A proline in a short loop between two helical stretches marked the site on liver-type fatty acid-binding protein against which a 113-residue nanobody was modelled. No affinity was measured, and every structure and binding outcome described here was a computed prediction.

Target sequence: MSYTGKYEVETQENYDAFLKTIGIPDETIEKGRNFKLVTEVVQNGNDFTWNQIYPGHTVTNKFTIGQESEMETVSGKKFKTTVRLENGKLVVNFENYQHTTEIVDGKLVETSVAGGVTLKKTSKRLA

Starting nanobody sequence: DVQLVESGGGLVQPGGSLRLSCAASESISKMLGLAWYRQGPGEQRELVAIITMFADTYYADSVKGRFTISRDNAKNMVYLLMSNLRPEDTAVYYCNRYRYGPWGQGTQVTVSS

Folding the sequences together gives this model.
Amino acid sequence: MSYTGKYEVETQENYDAFLKTIGIPDETIEKGRNFKLVTEVVQNGNDFTWNQIYPGHTVTNKFTIGQESEMETVSGKKFKTTVRLENGKLVVNFENYQHTTEIVDGKLVETSVAGGVTLKKTSKRLA
Amino acid sequence: DVQLVESGGGLVQPGGSLRLSCAASESISKMLGLAWYRQGPGEQRELVAIITMFADTYYADSVKGRFTISRDNAKNMVYLLMSNLRPEDTAVYYCNRYRYGPWGQGTQVTVSS
């Protein structure tokens, strides 16, 4: 299965609840609620380039499955993690955070879990 | 129940700096969003700064560019570095989980000539 493609967010389940849980203020939640984030993925074997395209800047993360990689948040904070491939899913775990990504019916489906709240983001494939 | 204890307040001249500390009784990695608030004389408590579980920060307009919130999960500490202090920054400062109700004693900051 290849993740290579360009995707645009179409639905987000529990958006408000999840962002409140991780500490995002209400004004920022409101401003971002209808933003259609575009994600561009290039996969070569176990090597990924993951671009998240925001107004005025793009966050680019490169990683290799099973190897510790330095990642960057939208605010420029750096952290280290290992992305694993489990049953076709890309999985990232921290002490109080889990993120999984998979392709379901050609769509990019991302699930984030923190503080007992689950955010599900579904992105359609663009041409 | 988690306990958050503020410290580092004091008397400082206008233009001065202080670093407030907030010590937690348990791991702050479980306290997803953290914030500093303040309450001036005769005023309602107001939000000053927020730091998310991913270390993104947000500031009230009145302190933007002068105050810096940070967290050290390894030491279970939240900090507020205050610089270029003004008399209107005089208040009792409180640290808490963002959107959480119970309040500690706070730490007094007084900015006066």
């Amino acid at each position: 299965m290849s993740y290579t493609g360009k995707y645009e967010v179409e639905t987000q389940e529990n958006y408000d609840a999840f962002l409140k849980t991780i500490g995002i203020p209400d004004e920022t939640i409101e401003k971002g609620r209808n933003f259609k984030l575009v994600t561009e993925v290039v996969q070569n074997g176990n090597d990924f380039t993951w671009n998240q395209i925001y107004p005025g800047h793009t966050v680019t993360n490169k990683f290799t499955i099973g190897q510790e990689s330095e990642m960057e948040t939208v605010s420029g904070k750096k952290f280290k993690t290992t992305v694993r491939l489990e049953n076709g899913k890309l999985v990232v775990n921290f002490e109080n955070y889990q993120h999984t990504t998979e392709i379901v019916d050609g769509k990019l489906v991302e699930t984030s879990v923190a503080g007992g709240v689950t955010l599900k983001k579904t992105s359609k494939r663009l041409a | 129940d988690v306990q958050l204890v503020e410290s580092g307040g004091g008397l400082v001249q206008p233009g001065g700096s202080l670093r407030l500390s907030c010590a937690a009784s348990e791991s702050i990695s479980k306290m997803l969003g953290l914030a500093w608030y303040r309450q001036g004389p005769g005023e309602q408590r107001e939000l000053v700064a927020i730091i998310t579980m991913f270390a993104d920060t947000y500031y009230a307009d009145s302190v933007k560019g002068r105050f810096t919130i940070s967290r050290d999960n390894a030491k279970n500490m939240v900090y507020l570095l205050m610089s270029n202090l003004r008399p209107e920054d005089t208040a009792v400062y409180y640290c808490n989980r963002y959107r959480y109700g119970p309040w500690g004693q706070g730490t007094q900051v007084t900015v006066s000539s």

Residues were numbered sequentially along each chain, not by an antibody scheme. In the starting model, binder I50, Y58 and Y98 gathered around the proline, target P25. In CDR2, binder M53 formed a main-chain hydrogen bond with target I22, binder F54 lay against target I22 and Y97, and binder D56 hydrogen-bonded to target S75. CDR1 reached target E95 and N96, and R99 of CDR3 formed a salt bridge with target D26. Each trial applied script-chosen substitutions to the best binder so far, termed the baseline.

In the T52→S variant of trial 1, predicted recognition of the target was improved over the starting design. The CDR2 threonine had rested on target G23 and I24, whereas serine only grazed these and I22, and neighbouring binder M53 gained a contact with target N96. Removing a methyl group while keeping the hydroxyl may have let CDR2 settle more comfortably against the target backbone. This variant became the baseline.

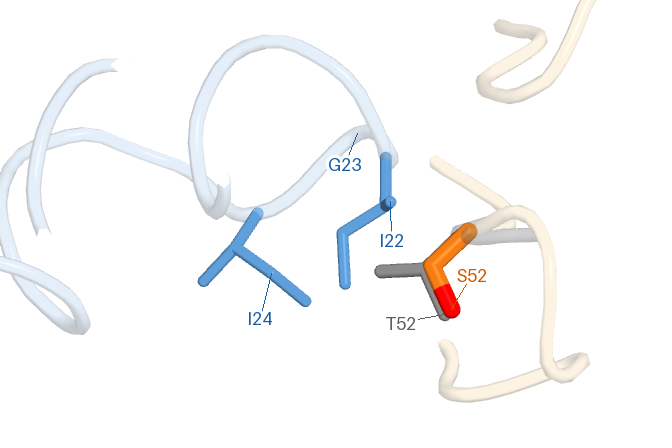
Binder T52→S beside target I22, G23 and I24, with the old side chain gray, the new one orange and target residues blue. Throughout, dashed lines are the polar contacts of just the one model drawn; the discussion ignores those that don't recur across predictions.

In trial 2, K30→G/D56→Y/Y98→R was set against the baseline, and its predicted binding was far inferior. Binder K30 had brushed target N96, D56 had bonded to target S75, and Y98 had covered target G23 and P25. The variant could not be placed reliably. Added bulk at a polar contact and a charge beside the proline were both plausible causes, but neither was isolated.

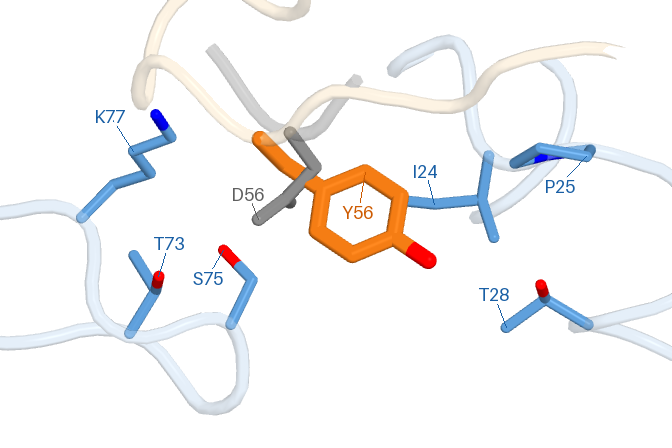
Binder D56→Y with target residues including T73, S75 and K77.

When Y58→L was applied in trial 3, computed binding fell steeply. The CDR2 tyrosine had spanned target I24, P25 and T28, and with leucine no dependable complex emerged. Because leucine is also hydrophobic, the result suggested that the reach or flat face of the ring mattered on this surface.

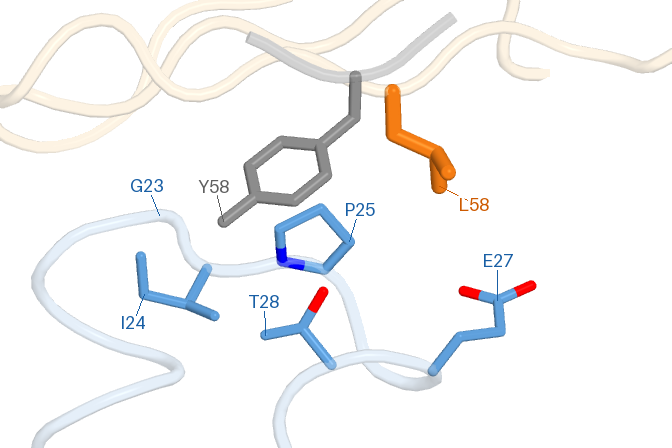
Binder Y58→L near target I24, P25 and T28.

For G33→D, in trial 4, the direction of predicted binding was sharply downward. The CDR1 glycine had sat just within reach of target T21, I22 and G23, and the aspartate variant had no well-defined binding mode. A carboxylate here probably crowded the target backbone and lost water without gaining a positive partner.

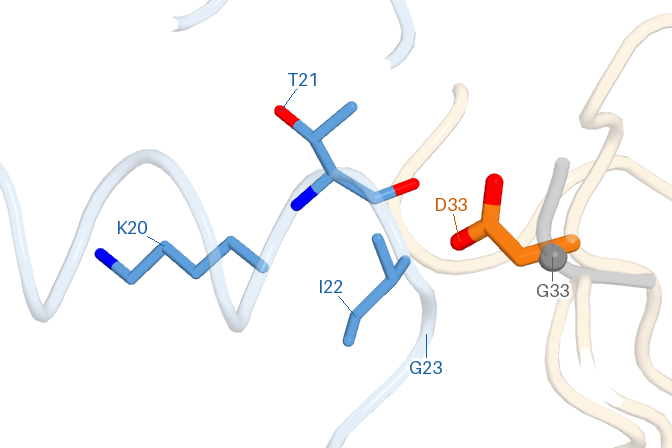
Binder G33→D facing target K20, T21, I22 and G23.

The outcome of F54→V, in trial 5, was a loss of predicted binding. Phenylalanine had bridged target I22 and Y97, while valine made only a glancing contact with target K77. Binder L32 picked up target A114, which did not compensate. The short, branched side chain apparently could not reach the nonpolar surface that the ring had covered.

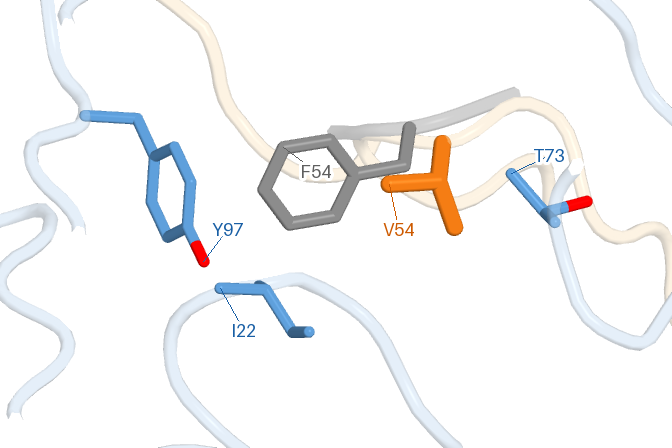
Binder F54→V with target I22, T73 and Y97.

In the D56→N variant of trial 6, modelled recognition was poorer than in the baseline. The hydrogen bond to target S75 gave way to marginal contact with S75 and I24. As the two side chains are nearly the same size, the likely difference was chemical: a carboxylate is a stronger acceptor for a serine hydroxyl than a neutral amide.

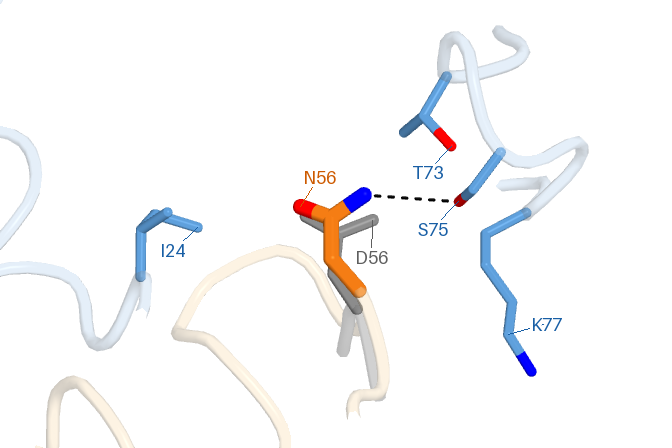
Binder D56→N with target I24, T73, S75 and K77.

Trial 7 compared G33→D/F54→N/Y98→R with the baseline and found its computed binding far inferior. The rings that had met target I22 and Y97 (binder F54) and target G23 and P25 (binder Y98) both became polar side chains, and no trustworthy arrangement resulted. G33→D had been as damaging alone, so the cost of the other two substitutions remained unknown.

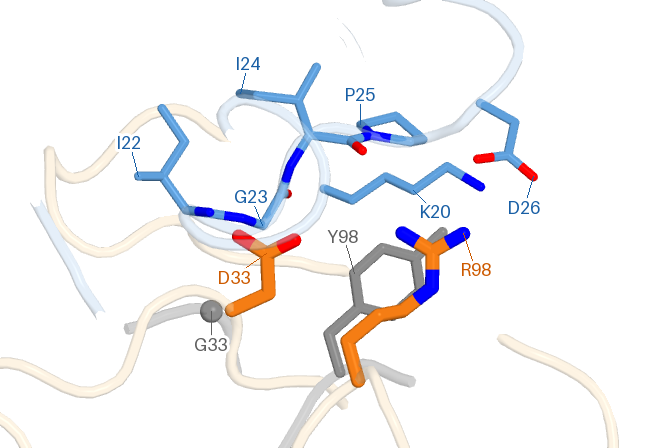
Binder Y98→R and G33→D, laid onto the earlier design's pose, near target I22, G23 and P25.

With M53→L/A55→G/Y58→D applied in trial 8, predicted binding dropped greatly. Besides its main-chain bond, binder M53 had nestled among target I22, N96, Y97 and A114, while binder A55 had skimmed target K77. The variant's position on the target was uncertain. Branched leucine may have fitted less well than flexible methionine, and glycine may have loosened CDR2, but the simultaneous removal of the ring over target P25 prevented attribution.

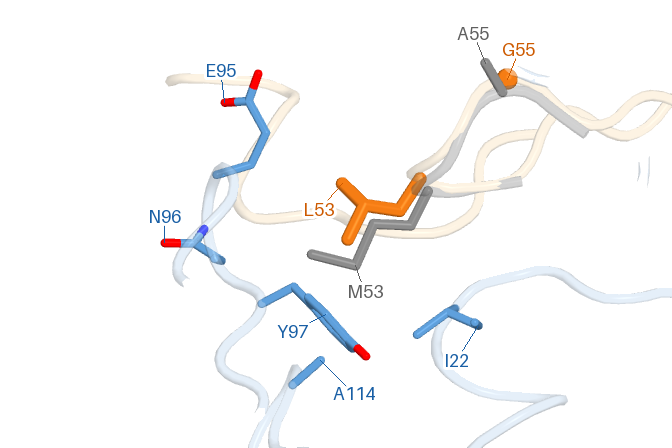
Binder M53→L and A55→G with target I22, N96, Y97 and A114.

For K30→S/I50→V/S52→T, in trial 9, computed binding moved strongly downward. Binder position 30 still only brushed target N96. The shorter valine gave up the contact of I50 with target P25, and the restored threonine pressed on target G23. Binder S29 also lost its hydrogen bond to target E95, and M53 its contact with target N96. Undoing the trial 1 substitution probably contributed, as may the thinner cover over the proline.

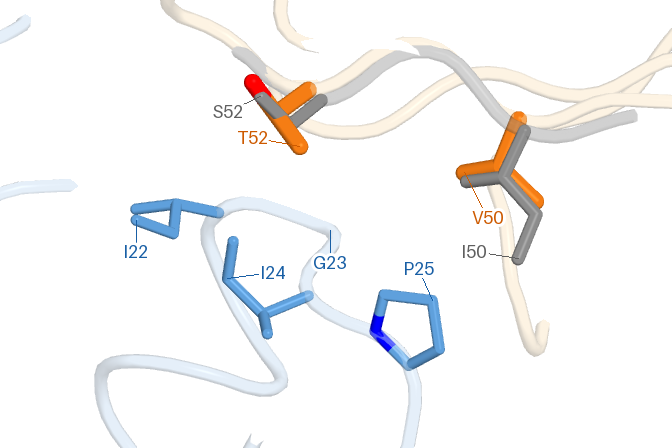
Binder S52→T and I50→V along target I22, G23, I24 and P25.

The outcome of S27→G, in trial 10, was no real change in predicted binding. The CDR1 serine had only fringed target E95, and glycine made no persistent contact, consistent with a peripheral position. The substitution was not carried forward.

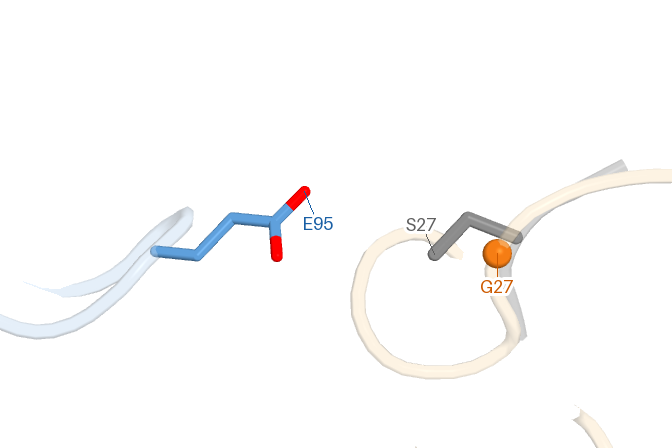
Binder S27→G near target E95.

In the R99→I variant of trial 11, recognition was predicted to be poorer than in the baseline. Arginine had lain along target K20, hydrogen-bonded to the backbone of K20 and I24, and paired with D26. Isoleucine merely leaned on target K20 and T21. Elsewhere, binder K30 gained a salt bridge to target E95 and I50 a contact with target G23, while M53 left target A114. Nonpolar contact seemed a poor exchange for a guanidinium group able to engage both backbone carbonyls and an acid.

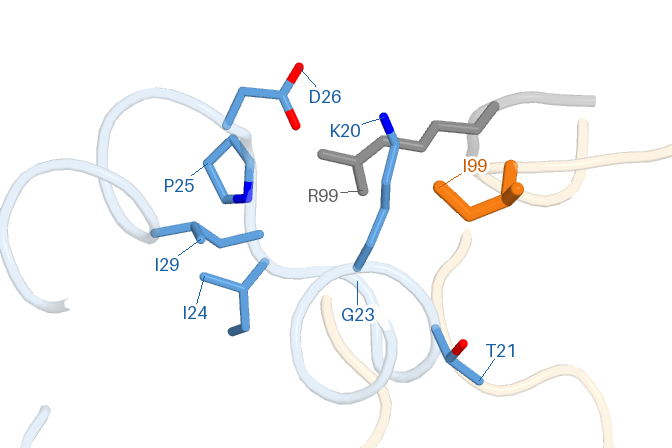
Binder R99→I with target K20, T21, I24 and D26.

In trial 12, S29→G/L32→G/Y98→F was set against the baseline, and its predicted binding was superior. Binder G29 kept the main-chain hydrogen bond to target N96, without the serine's further bonds to E95 and N96. Binder L32 had rested on target T21, whereas glycine only approached T21 and I22. Binder F98 covered target G23 and P25 as tyrosine had, suggesting that the hydroxyl was dispensable, and M53 lost contact with target N96 and Y97. These contacts did not explain the gain, and no substitution could be credited alone. All three joined T52→S in the new baseline.

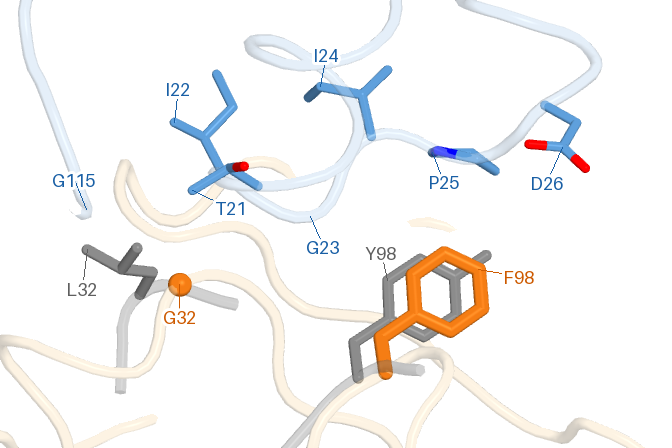
Binder Y98→F and L32→G with target T21, I22, G23 and P25.

When K30→N/I50→V/Y58→D was applied in trial 13, modelled binding went down. Binder N30 turned a faint contact with target N96 into close packing and a hydrogen bond, S52 settled on target G23, and N73 bonded to target E95. However, binder V50 scarcely reached target P25, and D58 kept P25 but lost target I24. Weaker nonpolar cover around the proline probably outweighed the new bonds, although a complex could still be modelled here without a ring at position 58.

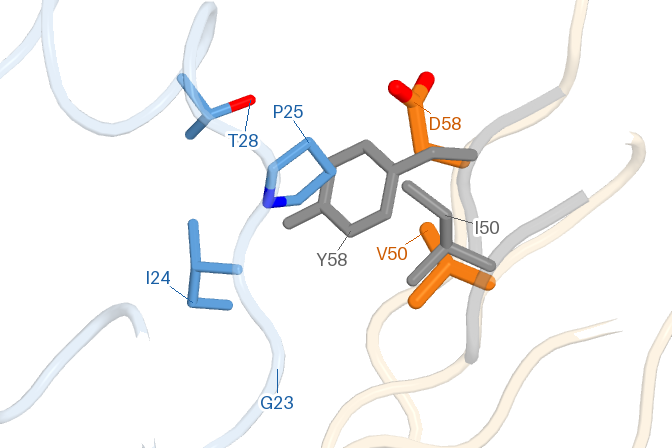
Binder Y58→D and I50→V with target G23, I24, P25 and T28.

For K30→Y/D56→G/Y58→E, in trial 14, the predicted shift in binding was large and downward. No credible docked structure was obtained. Binder K30 had made little contact, but glycine removed the acceptor for target S75, and glutamate put a charge where a ring had covered target I24 and P25. Both CDR2 positions had already been sensitive to single substitutions, making them the likelier causes.

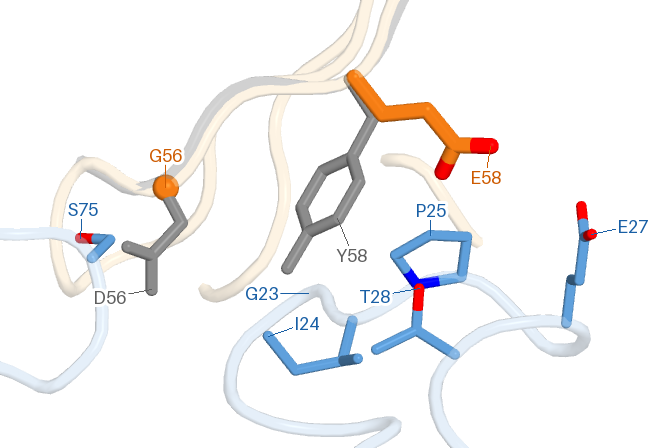
Binder Y58→E and D56→G, laid onto the earlier design's pose, near target I24, P25 and S75.

The outcome of G32→M/Y58→V/F98→W, in trial 15, was a heavy loss of computed binding. The variant's contacts could not be established. Valine lacked the tyrosine's reach across target I24 and P25, which may have sufficed, given the earlier leucine result. Tryptophan added bulk by target G23 and P25, as did methionine by target T21 and I22, but whether either caused crowding was unresolved.

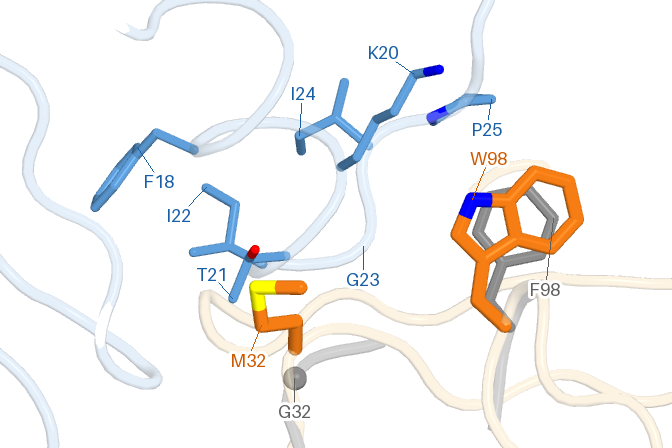
Binder F98→W and G32→M, laid onto the earlier design's pose, near target T21, I22, G23 and P25.

In the F54→W/D56→E/Y58→D variant of trial 16, predicted recognition was far poorer than in the baseline. The substitutions enlarged the ring facing target I22 and Y97, lengthened the acid bonded to target S75, and removed the ring over target I24 and P25. No settled binding geometry emerged, perhaps because so much of the CDR2 contact surface changed at once.

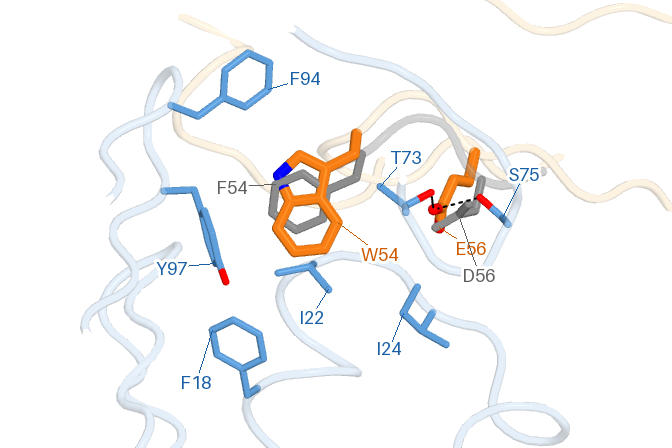
Binder F54→W and D56→E with target I22, I24, S75 and Y97.

The best design overall was that of trial 12, which carried S29→G/L32→G/T52→S/Y98→F and was predicted to bind far better than the starting nanobody.

Final nanobody sequence: DVQLVESGGGLVQPGGSLRLSCAASESIGKMGGLAWYRQGPGEQRELVAIISMFADTYYADSVKGRFTISRDNAKNMVYLLMSNLRPEDTAVYYCNRFRYGPWGQGTQVTVSS

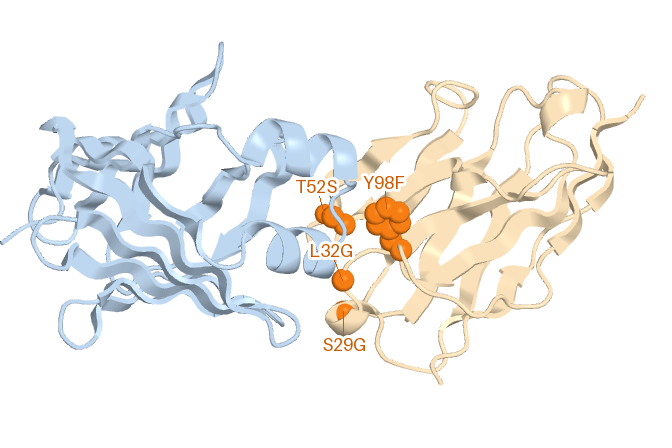
The whole final complex, with the target pale blue, the binder pale orange and side chains that differ from the start as orange spheres.

Taken together, the predictions favored a binder that covered target I22 through P25 with nonpolar side chains: isoleucine at binder position 50, tyrosine at 58 and phenylalanine or tyrosine at 98 around the proline, and phenylalanine at 54 against target I22 and Y97. Binder M53 held target I22 through both backbone and side chain, although it was never varied alone. The favored polar anchors were aspartate at 56 for target S75 and arginine at 99 for target D26 and the nearby backbone, accompanied by a main-chain bond from position 29 to target N96. Small residues were preferred close to the target backbone, namely glycine at 33 and serine at 52, while glycines at 29 and 32 were supported only in combination with F98. The predictions argued against an acid at binder position 33, neutral replacements at 56 or 99, and trading the rings at 54 or 58 for aliphatic or polar side chains.